# Tuning a nanobody against a sulfur carrier protein

The target is a bacterial molybdopterin synthase sulfur carrier subunit.

Target sequence: MNAIVIIPSPLRNLTNGERKVNIDFEGTSSSVKNIIIILDKLYPGTLSKVLDEDNQLHKYVNIFLDGEDIRYLDGVNTKVSDNDELSIVPAVAGGSTGCSLANR

Starting nanobody, numbered sequentially rather than by an antibody scheme: EVKLVESGGGLVQPGGSLRLSCAASGFTFSSAAMGWYRQTPGKQRDLVADILVNGETHYGDSVKGRFTISRDNTKNTVYLQMNSLKPEDTAVYYCARPYRDNKRRELYWGQGTQVTVSS

Modelled complex:
Amino acid sequence: MNAIVIIPSPLRNLTNGERKVNIDFEGTSSSVKNIIIILDKLYPGTLSKVLDEDNQLHKYVNIFLDGEDIRYLDGVNTKVSDNDELSIVPAVAGGSTGCSLANR
Amino acid sequence: EVKLVESGGGLVQPGGSLRLSCAASGFTFSSAAMGWYRQTPGKQRDLVADILVNGETHYGDSVKGRFTISRDNTKNTVYLQMNSLKPEDTAVYYCARPYRDNKRRELYWGQGTQVTVSS
């Protein structure tokens, strides 16, 4: 099984400039957390930039899975399937705009 | 198996208050978003409030300022405090848990609890 991780500009120094990283995983599905763990094995240091010491999303990081914000799902435990695209994006500090209950 | 069990519904007079509870099991509660929905006969279930993994909350316009969603991760429970209740708040209230499967966002539902606001 394979997922693609999209690396934001601030983290690309850790991935040797790569914007897209292919992650292979065992079984029919995985989790966002496991994908980040595999990413760190490939590019050491990425885990600590994405997850905090409690293995939750770092406060300045959001993750989207095929355009779905995982904070509205299961967070780092959100299921990842084959051919999913996982986007790591910087979170905007001091403002949360554009969230709508109508999109639920 | 995911299980959501609502409680705390009942009959209350206009202006009154109720606190709904939803006991959750079968998943990592602290890592999941939770929501409250309500349904009147013949209508679709409407989102009342949700609480995200990071603790952010959102409310429907008709309940904003009157209802408060909260969670206790040590008890695997989500709450809906309903104040200043109005007859139009009469509905079956459902606890819900969003999840992602097969690239689609889906919802697990509880059985619902009836809230009736009438004098």

All structures and outcomes here are computed rather than measured, so read each binding effect as a prediction.

## 1. H58N and Y99M

In this binder, H58N with Y99M is predicted to boost binding. In CDR2, H58 rests against target Y72 and L101 and hydrogen-bonds to target R104, whereas N58 only grazes Y72. In CDR3, Y99 brushes target L73 and D74, and M99 only L73. These thinner contacts don't explain the gain, but the candidate becomes the working design.

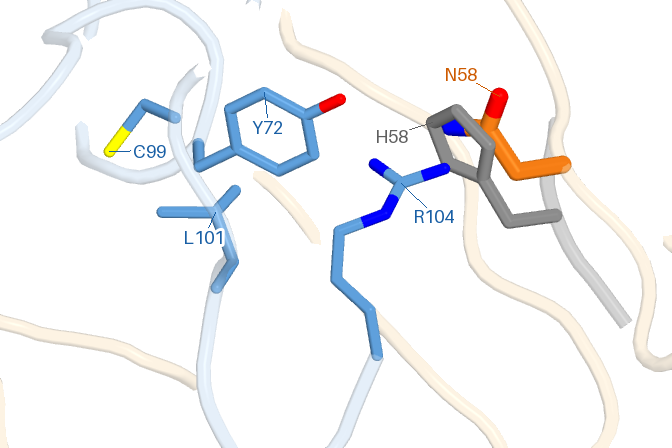
H58N near target Y72, L101 and R104, with the old side chain gray, the new one orange and target residues blue. Throughout, dashed lines are the polar contacts of just the one model drawn; a bond that most other predictions lack is treated as absent in the text.

## 2. S31N and V53I

Introducing S31N and V53I is expected to lower binding sharply. S31 in CDR1 lightly touches the target around N77, while V53 in CDR2 sits against target D74 and G75 and shares a backbone hydrogen bond with target R71. The candidate can't be placed reliably on the target, and neither swap can be singled out. Both are dropped.

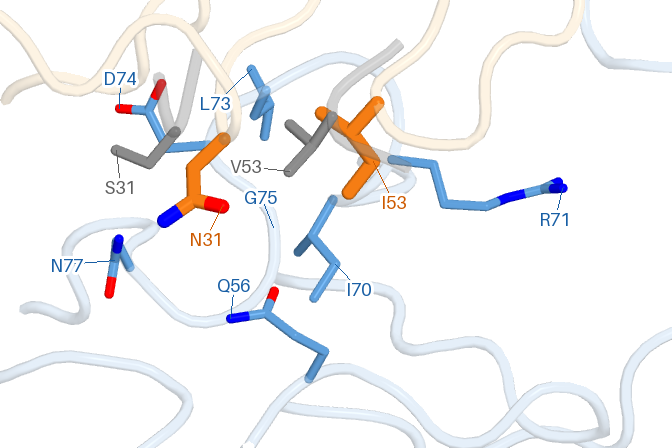
V53I and S31N around target R71, D74, G75 and N77.

## 3. A33D

Benchmarked against the working design, the A33D variant ranks far lower for predicted binding. A33 in CDR1 nestles against target Y72, and its backbone hydrogen-bonds to that of target L73. No dependable bound structure emerges for aspartate, but a charge is plausibly costly at such close quarters. Alanine stays.

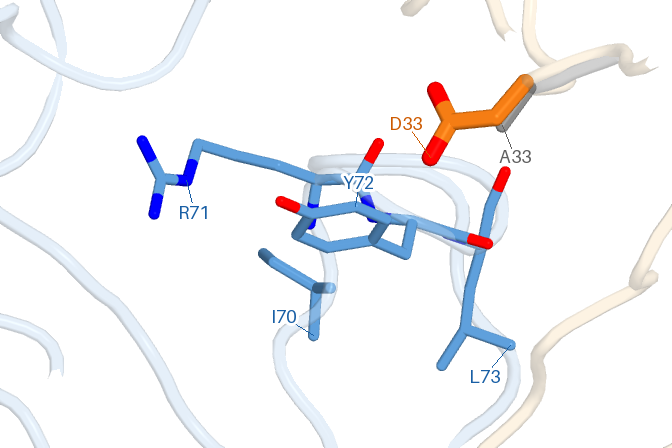
A33D laid onto the working design's pose, beside target R71, Y72 and L73.

## 4. S31N and N54D

S31N with N54D likely favors complex formation. N31 turns a light touch on target N77 into packing and a hydrogen bond. In CDR2, N54 only skims target R71, while the negatively charged D54 forms a salt bridge with it. Either swap could supply the gain, and both join the working design.

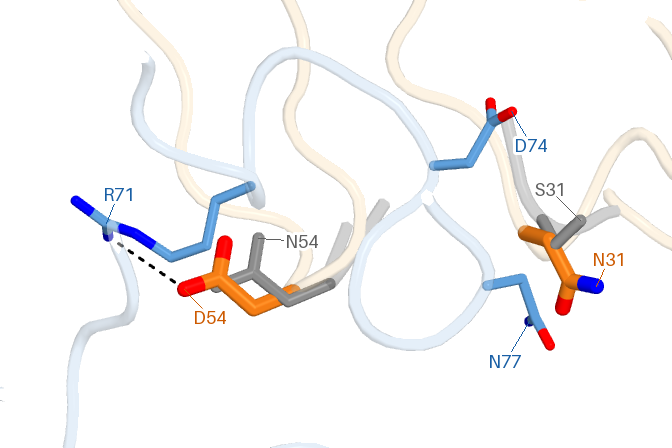
S31N and N54D with target R71, D74 and N77.

## 5. L52A and D101E

With L52A and D101E in place, binding is expected to increase relative to the working design. A52 in CDR2 meets target R71 and Y72, as leucine did, and its smaller size may let its neighbors settle closer. Binder A33 gains contact with target L73, while binder D50 and E56 engage target Y72.

In CDR3, E101 just reaches target K79, where D101 had no lasting contact. Binder N31 loses its hydrogen bond to target N77, but both swaps carry forward.

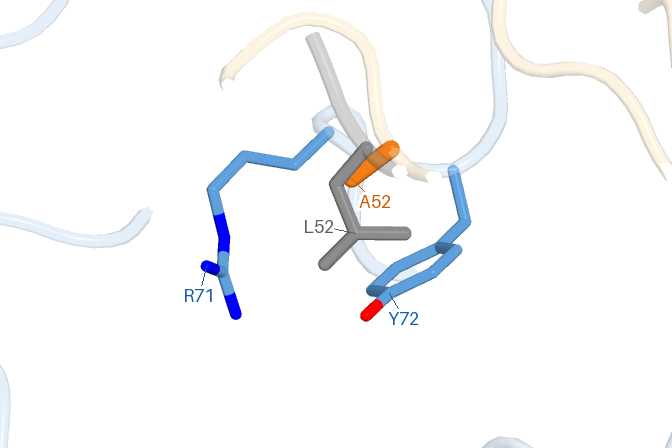
L52A beside target R71 and Y72.

## 6. Y59M and R100N

A quick pass on Y59M with R100N: the pair seems to hurt modeled binding. R100 in CDR3 lies along target L65 and T78 and forms salt bridges with target D66 and D84. Neutral N100 keeps L65 and hydrogen-bonds to the backbone of target K79, but forfeits both bridges. That probably matters more than binder position 59 losing its faint touch on target L101. Neither swap is kept.

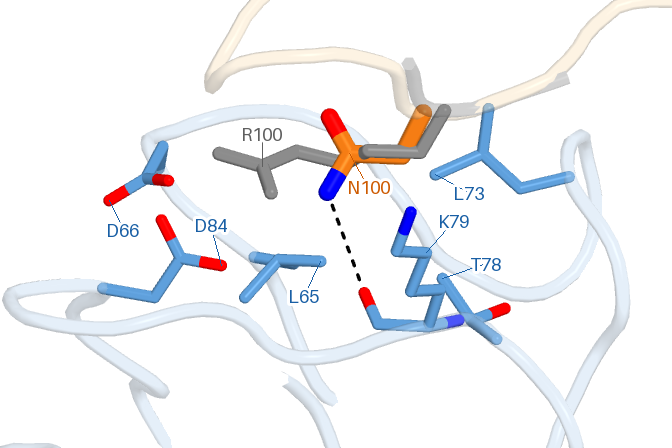
R100N among target L65, D66, K79 and D84.

## 7. V53I

In this binder, V53I alone reduces predicted binding. Isoleucine preserves the packing and backbone hydrogen bond with target R71, but loses valine's contacts with target D74 and G75. Even one extra carbon appears to spoil the fit against this loop, so valine stays.

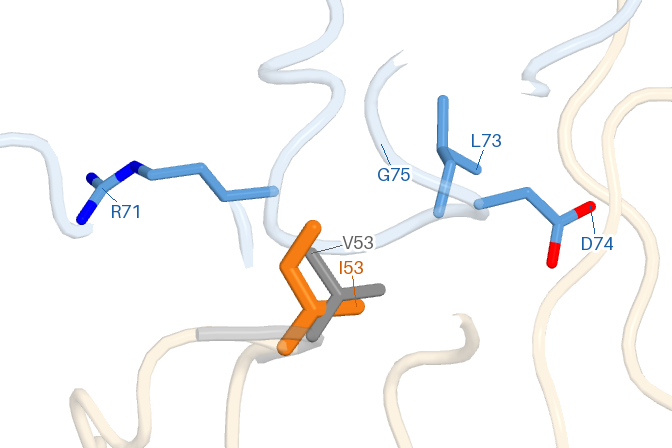
V53I beside target R71, D74 and G75.

## 8. A33F and Y59I

Introducing A33F and Y59I is predicted to lower binding substantially. F33 retains alanine's contacts and also reaches target S100 and L101, while I59 loses tyrosine's light touch on L101. Meanwhile, binder D50 and E56 lose interactions with target Y72, and binder A52 with target R71. The bulky ring may be prying CDR2 away, though the pairing leaves that uncertain. Both swaps are discarded.

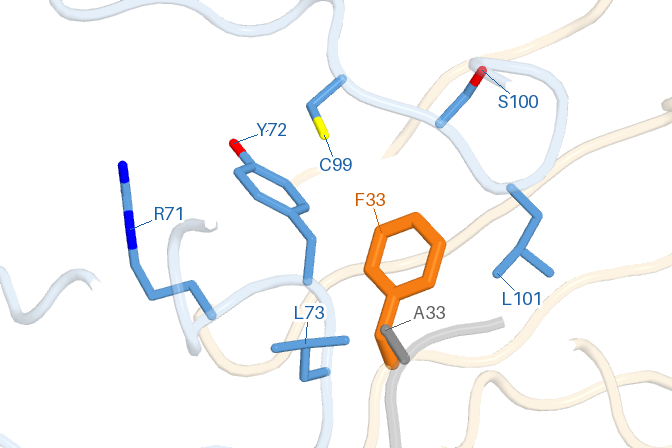
A33F among target Y72, L73, S100 and L101.

## 9. Y59V and R105E

Against the working design, the Y59V and R105E candidate ranks far lower for computed binding. R105 in CDR3 lies against target E68, L73 and R104. Glutamate gains a salt bridge to R104 but puts a negative charge near E68, and repulsion may outweigh the new pairing. V59 also gives up the slight contact with target L101. The working design stands.

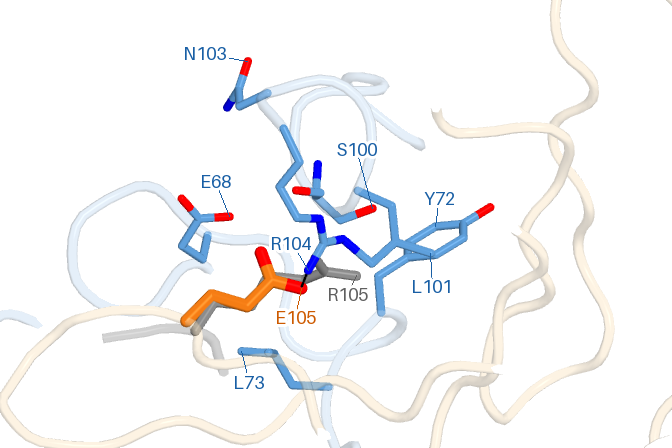
R105E near target E68, L73 and R104.

## 10. A52M and N58S

A52M with N58S likely disfavors complex formation, and by a wide margin. M52 still contacts target R71 and Y72, but S58 loses asparagine's hydrogen bond to Y72 and most of its contact with target L101. Binder E56 also loses its salt bridge to R71 and hydrogen bond to Y72. Crowding at 52 and shorter reach at 58 could each contribute, and neither swap is kept.

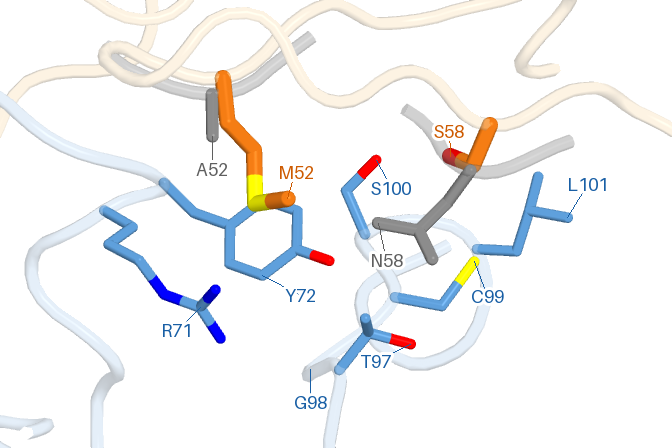
A52M and N58S around target R71, Y72 and L101.

## 11. D50S and Y59F

Once D50S and Y59F are made, binding is expected to decrease relative to the working design. S50 in CDR2 still touches target Y72, but a neutral serine cannot replace aspartate's salt bridge to target R104. That seems the likelier cause, as F59 loses only a marginal contact with target L101. Both swaps are set aside.

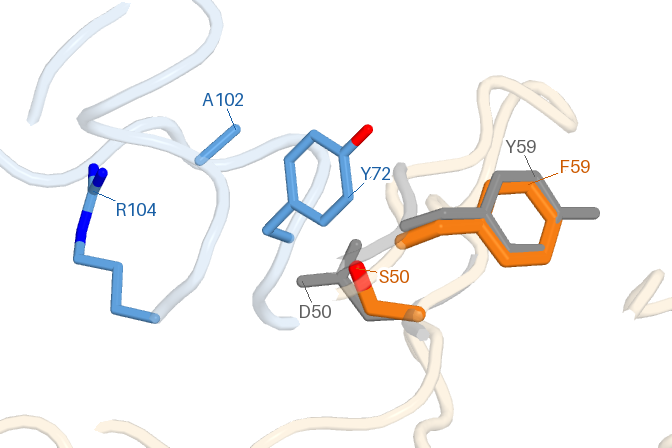
D50S and Y59F with target Y72, A102 and R104.

## 12. N31S and R100G

A quick look at N31S with R100G: it seems to hurt predicted binding badly. N31 makes only light contacts around target N77, whereas binder R100 pairs with target D66 and D84. Glycine removes that side chain and may loosen CDR3, making it the main suspect, although there is no trustworthy bound structure to check. Neither swap carries forward.

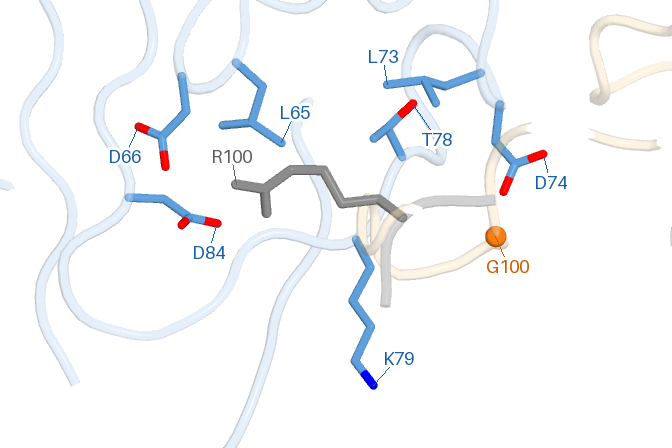
R100G laid onto the working design's pose, near target L65, D66, T78 and D84.

## 13. R97I

In this binder, R97I greatly reduces computed binding. R97 in CDR3 forms a salt bridge with target D74, while isoleucine finds no stable partner. Contacts with target Y72 and L73 also slip, and new ones near target L101 apparently don't compensate. This lone swap suggests that the charge pair helps anchor the interface, and arginine stays.

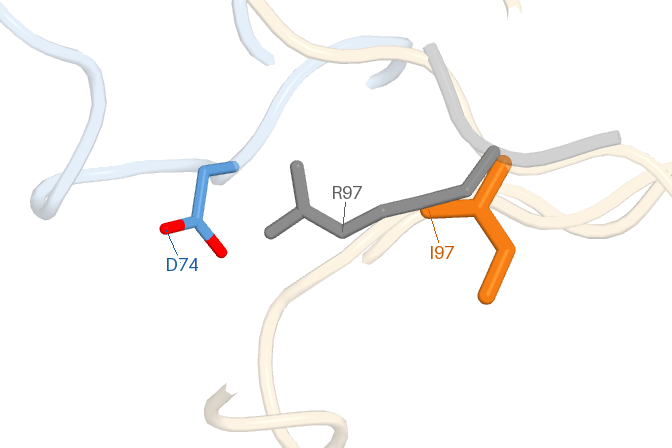
R97I beside target D74.

## 14. M99Y and E106Y

Introducing M99Y and E106Y is predicted to leave binding about the same. Restoring Y99 adds a glancing contact with target D74 to the one with L73, and binder position 106 has no consistent partner as either residue. Both CDR3 sites look peripheral. The working design is unchanged.

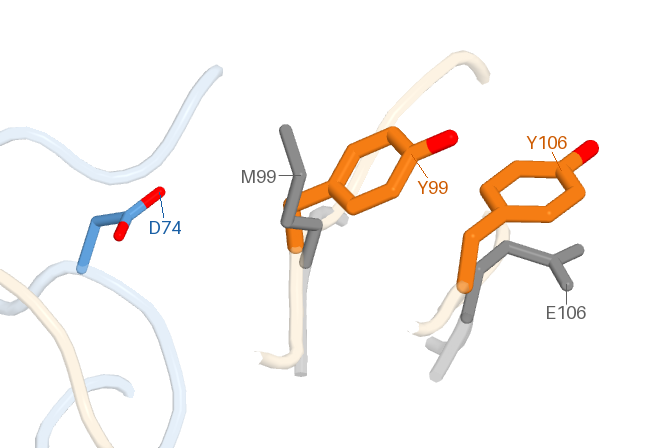
M99Y and E106Y with target D74.

## 15. A33K

Compared with the working design, A33K ranks far lower for predicted binding. Alanine fits closely against target Y72 and L73, and the lysine candidate yields no reliable placement. Aspartate and, in a pair, phenylalanine also fare badly here, so size is the likely common problem. Alanine remains.

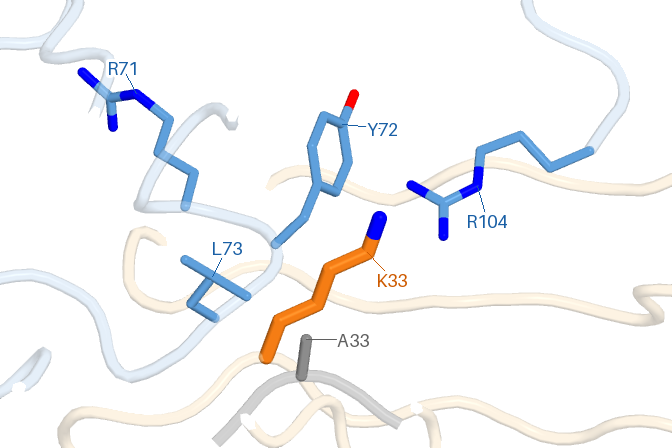
A33K near target R71, Y72 and L73.

## 16. V53Q

V53Q likely disfavors complex formation. Like isoleucine, glutamine holds on to target R71 but loses target D74 and G75. A polar and a nonpolar replacement give the same pattern, which points to valine's compact shape as the useful feature. The swap is dropped.

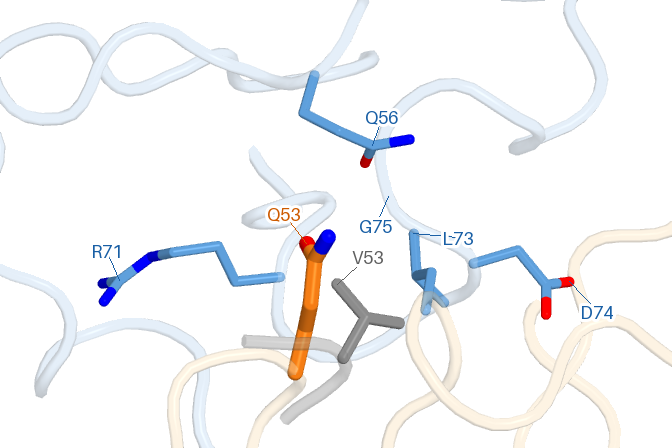
V53Q beside target R71, D74 and G75.

## 17. L107Y

With L107Y in place, binding is expected to increase over the working design. L107 in CDR3 has no persistent target contact, and tyrosine only brushes target R104. The benefit may be indirect: binder R105 gains a salt bridge to target E68 and a hydrogen bond to the backbone of target Y72. Although binder E56 now sits near the like-charged target D69, the swap is kept.

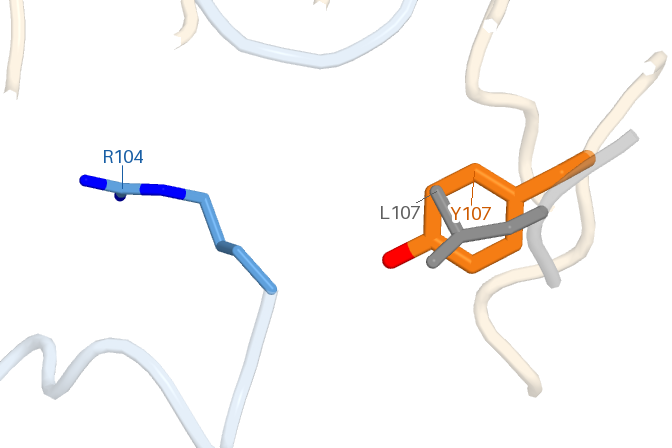
L107Y near target R104.

## 18. A52L

A quick pass on A52L: restoring leucine seems to hurt modeled binding. Both residues contact target R71 and Y72, but with leucine, binder A33 loses its packing against target L73, and binder D50 against Y72, despite gains elsewhere. Those two contacts first appear in candidate 5, supporting the idea that a small residue lets its neighbors close in. Alanine stays.

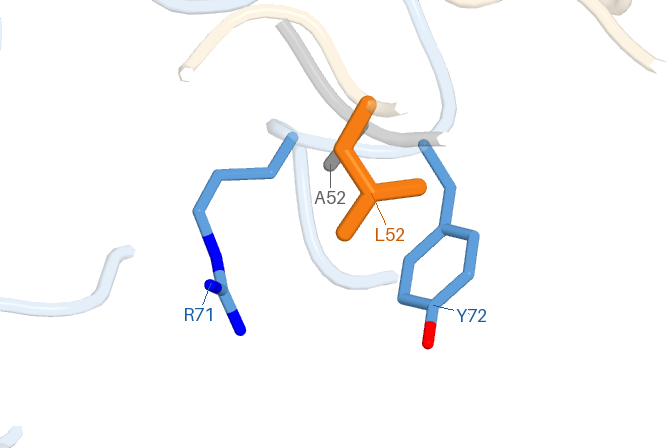
A52L beside target R71 and Y72.

## 19. I51W and P98M

In this binder, I51W with P98M is predicted to reduce binding steeply. W51 in CDR2 loses isoleucine's slight touch on target Y72. M98 in CDR3 leans on Y72, where proline skimmed target Y72, L73 and D74. Binder A33 loses its backbone hydrogen bond to L73, suggesting that added bulk or lost proline rigidity shifts the loops. Both swaps are rejected.

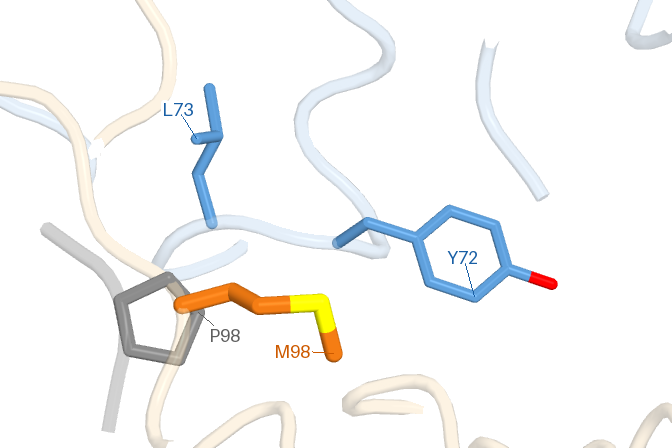
P98M beside target Y72 and L73.

## What this target wants

The best design is candidate 17, which carries S31N, L52A, N54D, H58N, Y99M, D101E and L107Y. It ranks far above the start for predicted binding, and its interface is modeled with confidence.

Final sequence: EVKLVESGGGLVQPGGSLRLSCAASGFTFSNAAMGWYRQTPGKQRDLVADIAVDGETNYGDSVKGRFTISRDNTKNTVYLQMNSLKPEDTAVYYCARPMRENKRREYYWGQGTQVTVSS

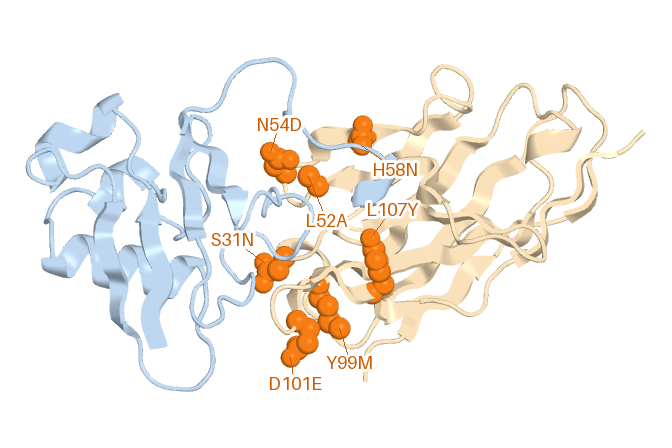
The final complex, with the target pale blue, the binder pale orange and side chains that differ from the start as orange spheres.

The predictions favor compact side chains against the target loop from R71 to G75: alanine at binder positions 33 and 52, and valine at 53. Positions 33 and 53 grip this loop through backbone hydrogen bonds, which need a close approach.

Around that core, they favor complementary charges. Acidic CDR2 residues meet target arginines, D50 pairing with R104, and D54 and E56 with R71. Basic CDR3 residues meet target acids: R97 pairs with D74, R100 and K103 with D66 and D84, and R105 with E68. Tyrosine is preferred over leucine at binder position 107, while 99 and 106 look tolerant.

The changes to avoid, by these predictions, are added bulk at binder positions 33, 52 and 53, and loss of the arginine at 97. On the less direct evidence of paired swaps, the charges at 50, 100 and 105 are worth preserving too.